Designing a minibinder against a bacterial nicotinate-nucleotide adenylyltransferase

The surface covered by the binder was a patchwork of helices and loops, with hydrophobic side chains, acidic residues and several arginines all within reach. It belonged to a probable nicotinate-nucleotide adenylyltransferase from bacteria. Every structure and outcome here was predicted, and none rests on a binding measurement.

The target's sequence was: MTLAILGGTFNPVHFGHLYLAEEVRSQFHFDRIIFVPANIPVHKQIDSLIGAQHRLQMLKVATESYPELLVDDCELKRGGNSYTIDTVREILSRYHGVKNPGLIIGDDLLEDYSTWKEATKLAAMVNLIIAQRISPARKDMDIPCTYIENTLLPVSSSQIRERISRGLSVRSLVPEEVIRYIESNELYSR

The 63-residue binder started as: DFRDLFGRDDDDRALRRAMHLYFSLLEERQQARRQGGSPRALRSIRRRIRAAAELFQALLDAQ

Predicted structure:
């Protein structure tokens, strides 16, 4: 079985995440994409961060119709800061027969990759897959990585949170099941 | 109030069209790859995908 890991805060999950996962699955022929919500994200500002159980539940409702998209709560169960090397170790221990899983990261995170916990060892354990934006922060990398072929759809969770607080529609950005969850739990309001 | 969370449909229409264009082009690219499409045809589809993503971003920035 082949799989790739897509880590993130998912605050909330949106079509950008879902279609990135499908693009990577198609281009690289993975059997599964595993969404892993962060407990305490180490690379993001923590304003407007809703509770981890809400982010987990939104991922579950967003993916439940797609058997190839899995959600793993290992970072939430582990607690503390969410370091990617620890997640990869836990996924490898849980999913037998997996060697060198894909690790999907945005090109905006690539600049600081060398500062990640055990970054060199992590790069040796994974197939590092870079998702590029319209205006990528292209850098020469000393580590092996592969770019996806297509420019990402530029959807961000912060744009979604801002639109909700302003009473603007998010129907084109967020799955309907996630919108119903946000609405029912009064998340991101003003 | 539910209506406030969903916003006004007119504000969202252009974004939705741009998103649908983007995903229809992804499907067109996938079909072309399955059928052994030429490198030229695949490059043309990729350029159109980028243009659709740029349109989507411009519409989002305008709101």
């Amino acid at each position: 079985m082949t799989l790739a890991i897509l880590g993130g805060t998912f605050n909330p999950v949106h079509f950008g995440h879902l279609y990135l996962a499908e693009e990577v699955r198609s281009q690289f022929h993975f059997d599964r994409i595993i969404f892993v919500p962060a407990n305490i994200p180490v690379h993001k500002q923590i304003d407007s961060l809703i509770g981890a159980q809400h982010r987990l539940q939104m991922l579950k409702v967003a993916t439940e119709s797609y058997p190839e998209l899995l959600v793993d709560d290992c970072e939430l169960k582990r607690g503390g800061n969410s370091y990617t090397i620890d997640t990869v170790r836990e996924i490898l221990s849980r999913y037998h027969g997996v060697k060198n899983p894909g690790l999907i990261i945005g090109d905006d995170l690539l600049e600081d990759y060398s500062t990640w916990k055990e970054a060199t060892k992590l790069a040796a354990m994974v197939n590092l897959i870079i998702a590029q934006r319209i205006s990528p922060a292209r850098k020469d990398m000393d580590i092996p990585c592969t770019y996806i072929e297509n420019t990402l759809l530029p959807v961000s969770s912060s744009q979604i949170r801002e639109r909700i607080s302003r009473g603007l529609s998010v129907r084109s950005l967020v799955p309907e099941e996630v919108i119903r969850y946000i609405e029912s739990n009064e998340l991101y309001s003003r | 109030d539910f209506r406030d969370l969903f916003g006004r449909d007119d504000d969202d229409r252009a974004l939705r069209r741009a998103m649908h264009l983007y995903f229809s082009l992804l499907e067109e690219r996938q079909q072309a790859r399955r059928q052994g499409g030429s490198p030229r045809a695949l490059r043309s589809i990729r350029r159109r995908i980028r243009a659709a993503a740029e349109l989507f971003q411009a519409l989002l920035d305008a709101q």

The binder had an opening loop followed by two helices and a short tail. Its first helix laid M19, Y22 and F23 across target residues F15, Y19 and L153, while its second ran past target residues I134, N150 and P154. At each step a script made substitutions in the running best, and the variant was compared with that design. Substituted positions always refer to the binder.

Step 1. The opening pair, L to F at position 5 and L to I at position 60, was predicted to be neutral, and the starting design stayed the running best. In the binder's loop, L5 had rested against target E183, whereas F5 found no lasting partner. On the second helix, I60 kept the leucine's contact with target Q159 and also reached target L173. A salt bridge between binder D9 and target R171 disappeared, so small gains and losses may have cancelled.

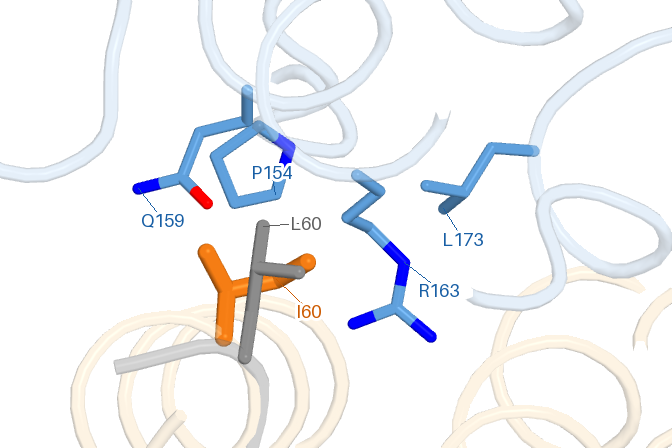
L to I at position 60, with the old side chain in gray, the new one in orange, and target P154, Q159, R163 and L173 in blue. Throughout, dashed lines are the polar contacts of just the one model drawn; the text follows the consensus of the predictions, so the two can differ.

Step 2. R to Q at position 29, on the first helix, was predicted to be beneficial and entered the running best. The arginine had formed a salt bridge with target E23 and had both leaned on and hydrogen-bonded to target N150. Glutamine kept only the hydrogen bond, and a backbone hydrogen bond from binder Q63 to target R166 also went. These losses did not explain the gain, though a shorter, uncharged amide may have been easier to accommodate beside the target's asparagine.

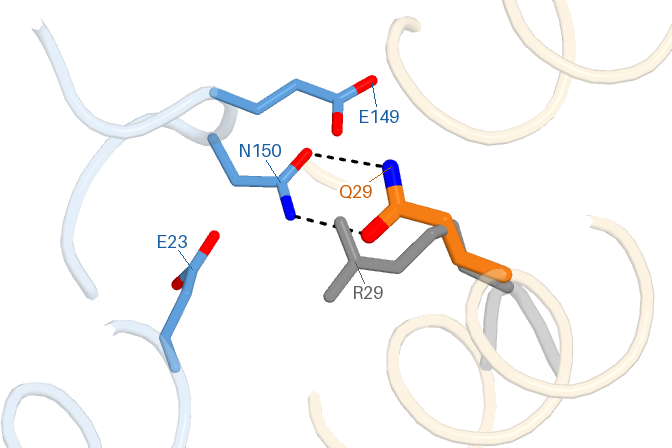
R to Q at position 29, beside target E23, E149 and N150.

Step 3. Combining L to I at position 5 with Y to L at position 22 was predicted to be strongly deleterious, and neither was kept. Binder L5 had touched target E183, while Y22, on the first helix, had lain against target L153 and hydrogen-bonded to the backbone of target T151 and L153. The variant could not be placed reliably on the target, leaving its contacts unknown. Loss of the broad aromatic ring was a plausible cause, but the loop substitution could have contributed.

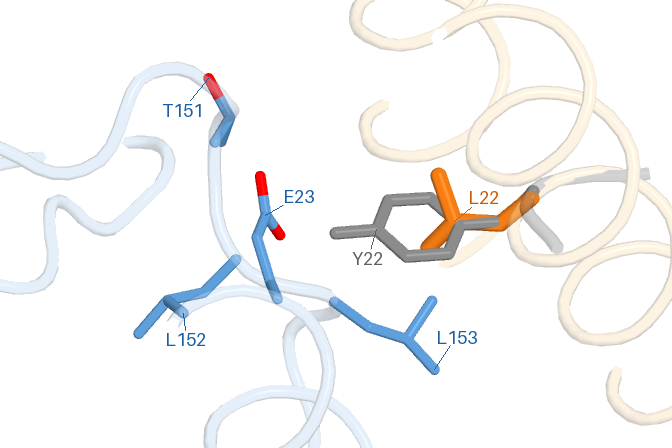
Y to L at position 22, overlaid on the earlier design's pose, with target E23, T151, L152 and L153.

Step 4. Next came Q to L at position 30 and I to K at position 49, a pair predicted to be deleterious and so dropped. Binder Q30, on the first helix, had hydrogen-bonded to target S26, and I49, on the second, had sat against target N150. No trustworthy arrangement emerged for the variant. A leucine side chain cannot make that hydrogen bond, and lysine brings charge to a packing position, so either could have done harm.

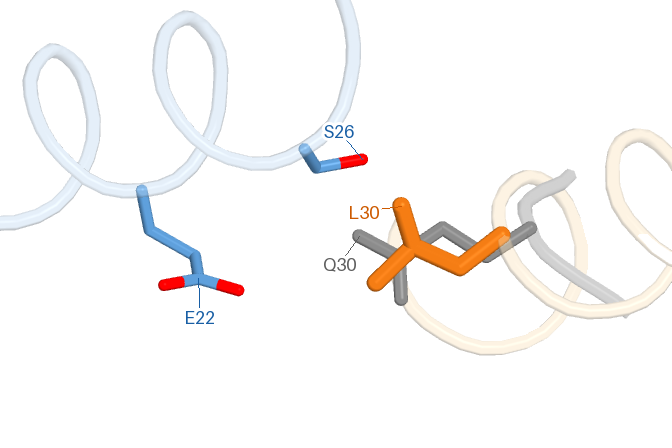
Q to L at position 30, near target E22 and S26.

Step 5. Two first-helix substitutions, R to D at position 16 and F to K at position 23, were together predicted to be strongly beneficial, and both were carried forward. Binder R16 had rested on target S172, and D16 made a backbone hydrogen bond to that residue. K23 lay against target Y19, as the phenylalanine had. Elsewhere, binder L26 gained contact with target Y19, and binder R33 gained a salt bridge to target E23 and a hydrogen bond to target S26. Hydrogen bonds from binder D12 to target S172 and from binder Q30 to target S26 were lost. Removing a positive charge near target R171 may have helped, although neither substitution was tested alone.

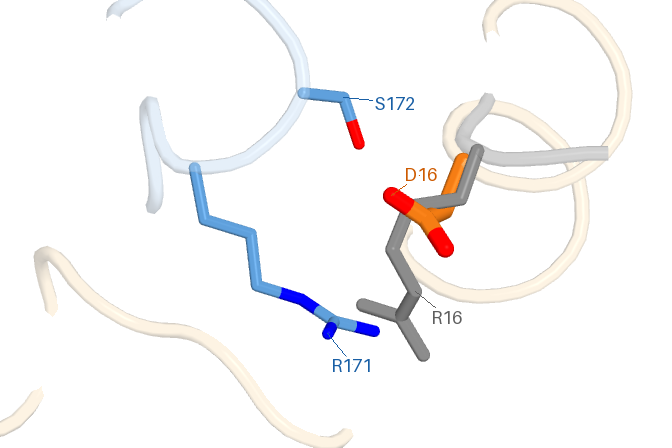
R to D at position 16, with target R171 and S172.

Step 6. On its own, I to K at position 49 was predicted to be strongly deleterious, so the isoleucine stayed. It had been in contact with target N150, and with lysine there the binder had no dependable placement. This suggested that a branched, nonpolar side chain suited the spot better than a long, charged one, even though its partner on the target was polar.

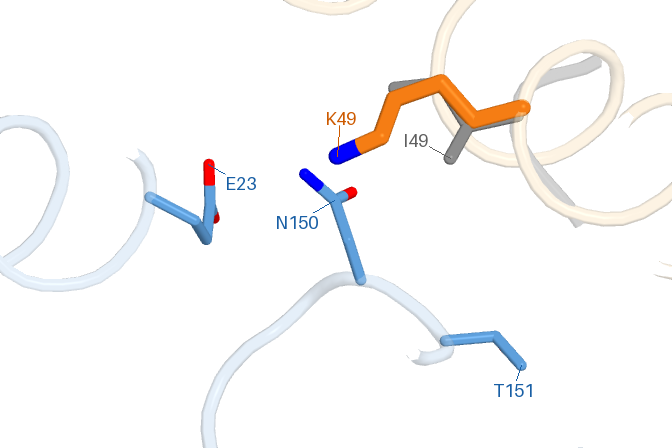
I to K at position 49, overlaid on the earlier design's pose, near target E23, N150 and T151.

Step 7. The variant carrying D to E at position 12 and Q to M at position 57 was predicted to be deleterious and was set aside. On the first helix, D12 had hydrogen-bonded to target S169, whereas the longer E12 only grazed target S169, R171 and S172. On the second, M57 met target I134 and P154 just as the glutamine had. Also lost were binder F6's contact with target I179, binder Y22's hydrogen bond to the backbone of target L153, and binder R46's salt bridge with target E149. The cost may have come from this scattered loosening, which could not be assigned to either substitution.

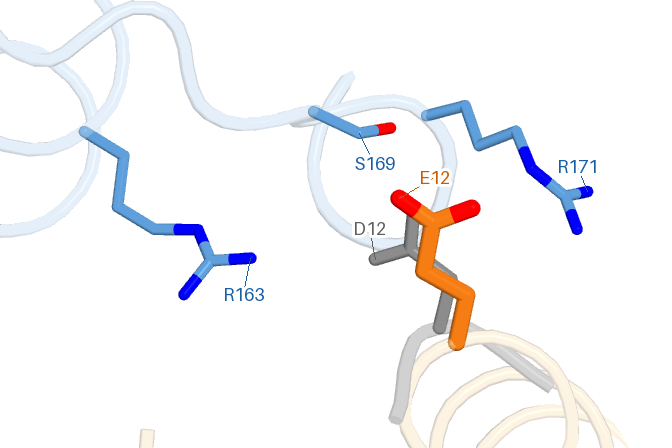
D to E at position 12, among target R163, S169 and R171.

Step 8. F to I at position 56 and Q to S at position 63 were jointly predicted to be beneficial, giving a new running best. From the second helix, F56 had pressed against target L153, P154, V155 and L173, while I56 merely brushed the first two. At the binder's tail, S63 preserved the hydrogen bond to target R163. Meanwhile binder D12 gained a salt bridge with target R163, binder L15 reached target L173, and binder M19 gained target V155 while leaving target Y19. Binder Y22 lost its hydrogen bonds to the target backbone. One reading was that removing the bulky ring let the first helix settle onto the same hydrophobic patch, but the serine's share remained unknown.

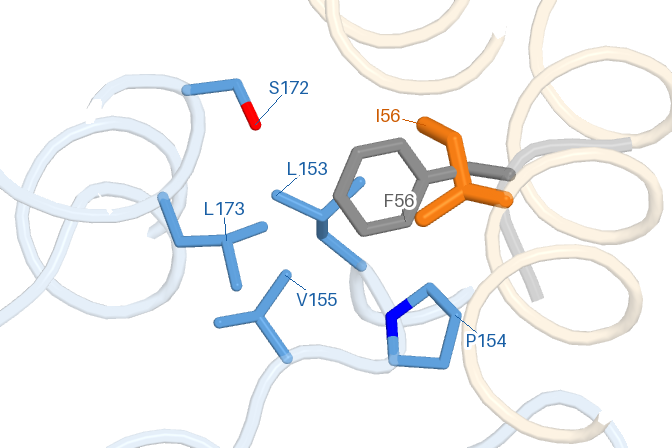
F to I at position 56, facing target L153, P154, V155, S172 and L173.

Step 9. A to N at position 14 was predicted to be neutral and was not adopted. Neither alanine nor asparagine made a persistent contact with the target from this first-helix position, which probably explained why the added polar group mattered so little.

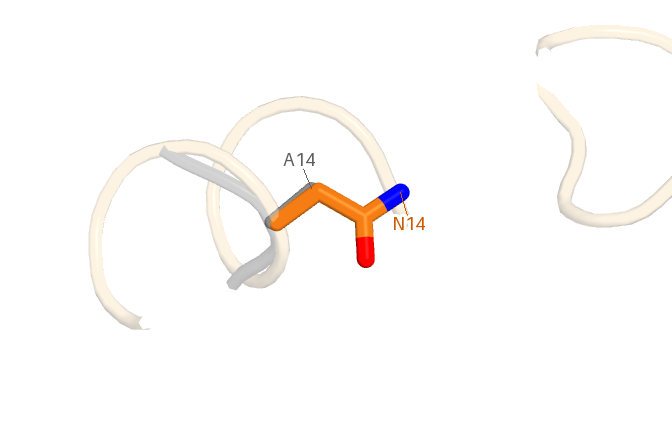
A to N at position 14, with no target residue near enough to be drawn.

Step 10. For R to K at position 17 together with L to H at position 26, the predicted effect was strongly deleterious, and the running best stood. Both lay on the first helix, where R17 had no regular partner and L26 rested on target Y19. The variant's position on the target was too uncertain to read contacts from. Since lysine preserved the charge at position 17, suspicion fell mainly on the polar histidine replacing a hydrophobic contact, though that was not isolated.

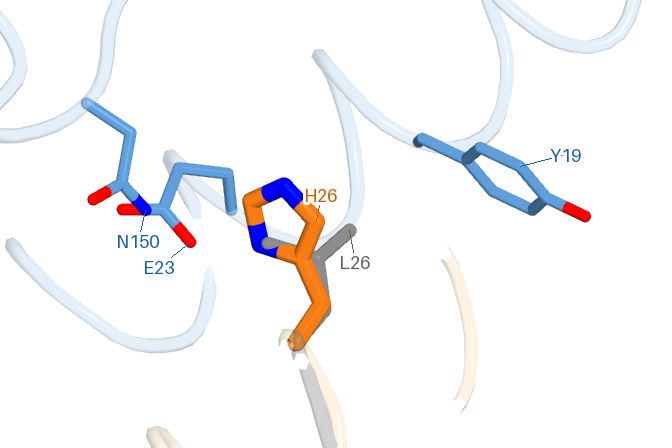
L to H at position 26, overlaid on the earlier design's pose, with target Y19, E23 and N150.

Step 11. I to K at position 49 came up again, now in the design carrying I56 and S63. It was once more predicted to be strongly deleterious and was discarded. Isoleucine had still been lying against target N150, and the lysine variant again lacked a reliable placement. The rearrangement in step 8 had apparently made this site no more welcoming to lysine.

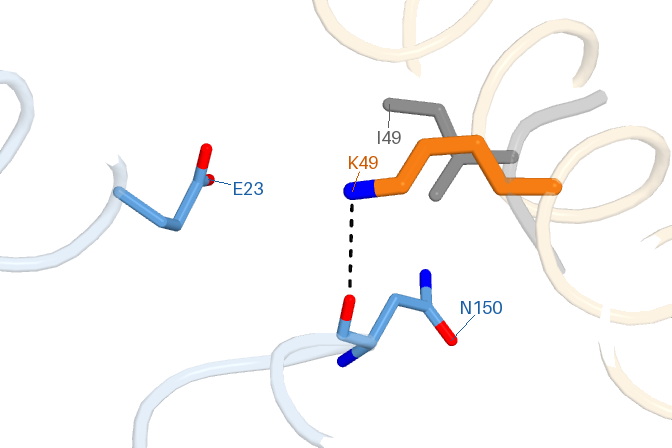
I to K at position 49, beside target E23 and N150.

Step 12. Pairing D to Q at position 12 with Y to F at position 22 was predicted to be neutral, which left the running best unchanged. Q12 replaced the salt bridge to target R163 with a hydrogen bond and also touched target S169 and R171. F22 covered target Y19 and L153 as the tyrosine had. Hydrogen bonds appeared from binder D16 to target S172 and from binder R50 to target T151, while binder M19 left target F15 and binder L60 left target L173. By this stage, the ring at position 22 seemed to matter more than its hydroxyl.

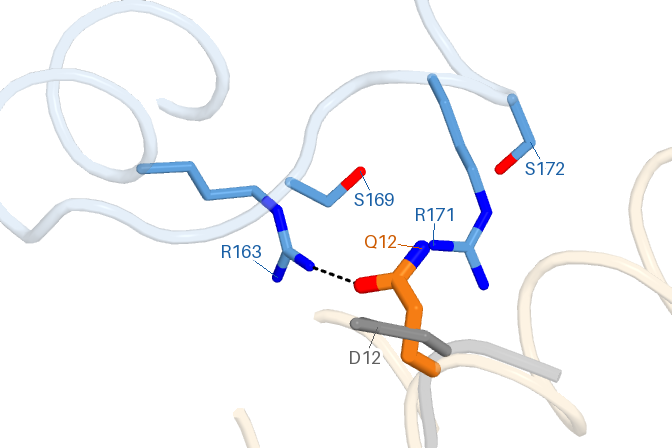
D to Q at position 12, with target R163, S169, R171 and S172.

Step 13. On the second helix, S to D at position 44 and R to K at position 50 were predicted to be neutral as a pair, and were not retained. Position 44 had no stable target contact with either side chain. R50 had hydrogen-bonded to the backbone of target I134, whereas K50 only skimmed target T151. Binder L60 picked up target Q159, so the lost bond was perhaps either minor or compensated.

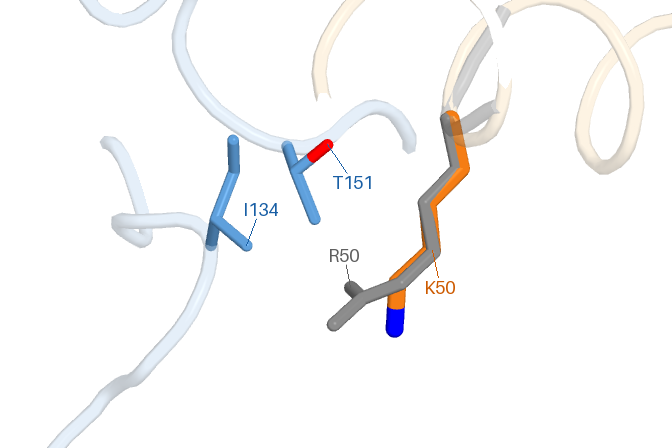
R to K at position 50, near target I134 and T151.

Step 14. M to Q at position 19 arrived with S to L at position 63, and the combination was predicted to be strongly deleterious. Neither was carried forward. Binder M19 had nestled among target F15, L153, V155 and S172, and binder S63 had hydrogen-bonded to target R163. No credible complex was obtained for the variant. A polar amide would plausibly fit that largely hydrophobic patch poorly, and leucine lacks the serine's hydroxyl, so both could have played a part.

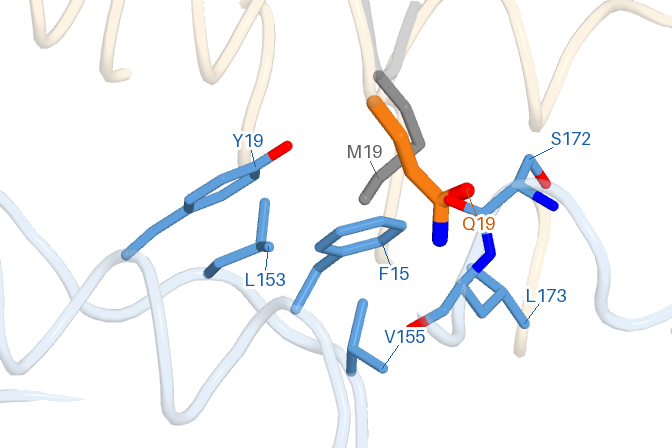
M to Q at position 19, overlaid on the earlier design's pose, among target F15, Y19, L153, V155, S172 and L173.

Step 15. With Q to A at position 57 and L to Y at position 60, the effect was predicted to be strongly deleterious, and the running best was kept. Binder Q57 had lain across target I134 and P154, and binder L60 against target L173. The new contacts could not be established with any confidence. Alanine may have left a gap, or tyrosine may have been too large for the leucine's space.

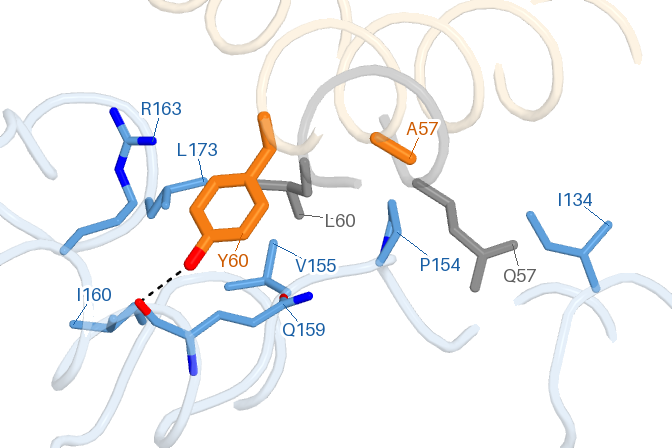
L to Y at position 60 and Q to A at position 57, with target residues including I134, P154, Q159 and L173.

Step 16. D to W at position 16 and R to Q at position 33, both on the first helix, were predicted to be neutral together and were not taken up. By now D16 had a salt bridge with target R171, which tryptophan traded for packing against target R171 and S172. R33 had hydrogen-bonded to target S26, touched target Q27 and paired with target E149, while Q33 offered only a hydrogen bond to that glutamate. Position 16 therefore did not seem to need a negative charge, consistent with the idea that losing the arginine had helped in step 5.

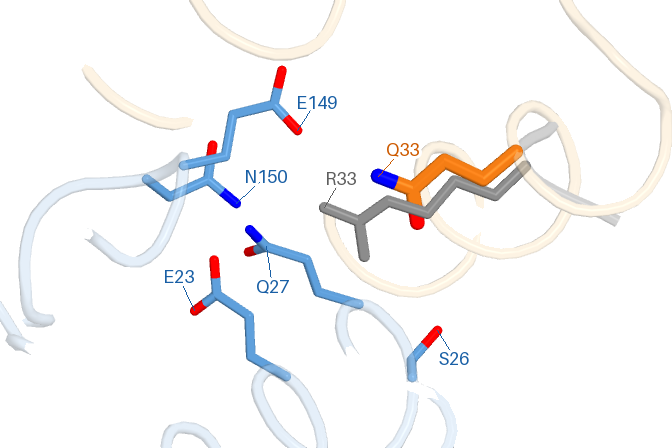
R to Q at position 33, with target E23, S26, Q27, E149 and N150.

The overall best was the design from step 8, predicted to be far better than the start. It carried R to D at position 16, F to K at position 23, R to Q at position 29, F to I at position 56 and Q to S at position 63.

Its sequence was: DFRDLFGRDDDDRALDRAMHLYKSLLEEQQQARRQGGSPRALRSIRRRIRAAAELIQALLDAS

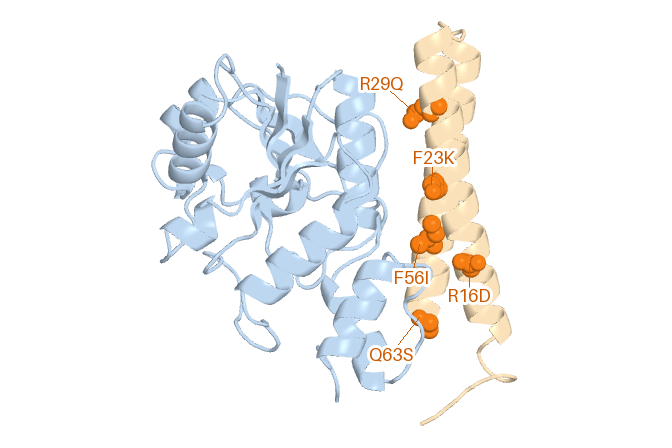
The whole final complex, with the target in pale blue, the binder in pale orange, and side chains that differ from the start as orange spheres.

So what did this target want from a binder? The predictions favored a hydrophobic face on the first helix, with binder L15 and M19 covering the patch formed by target F15, L153, V155 and L173, and with an aromatic ring at position 22 and leucine at 26 against target Y19. On the second helix, they favored isoleucine at 49 against target N150 and keeping binder Q57 and L60 together. A smaller side chain at 56 was preferred in company with serine at 63.

Around that core, the predictions favored glutamine over arginine at 29, and aspartate at 16 paired with lysine at 23. Polar side chains at 12, 33 and 63 met the target's charged residues, though individual salt bridges appeared replaceable. The clearest thing to avoid was lysine at 49. On the weaker evidence of paired substitutions, the predictions also argued against polar replacements at 19 or 26, losing the ring at 22, glutamate at 12 with methionine at 57, and alanine at 57 with tyrosine at 60.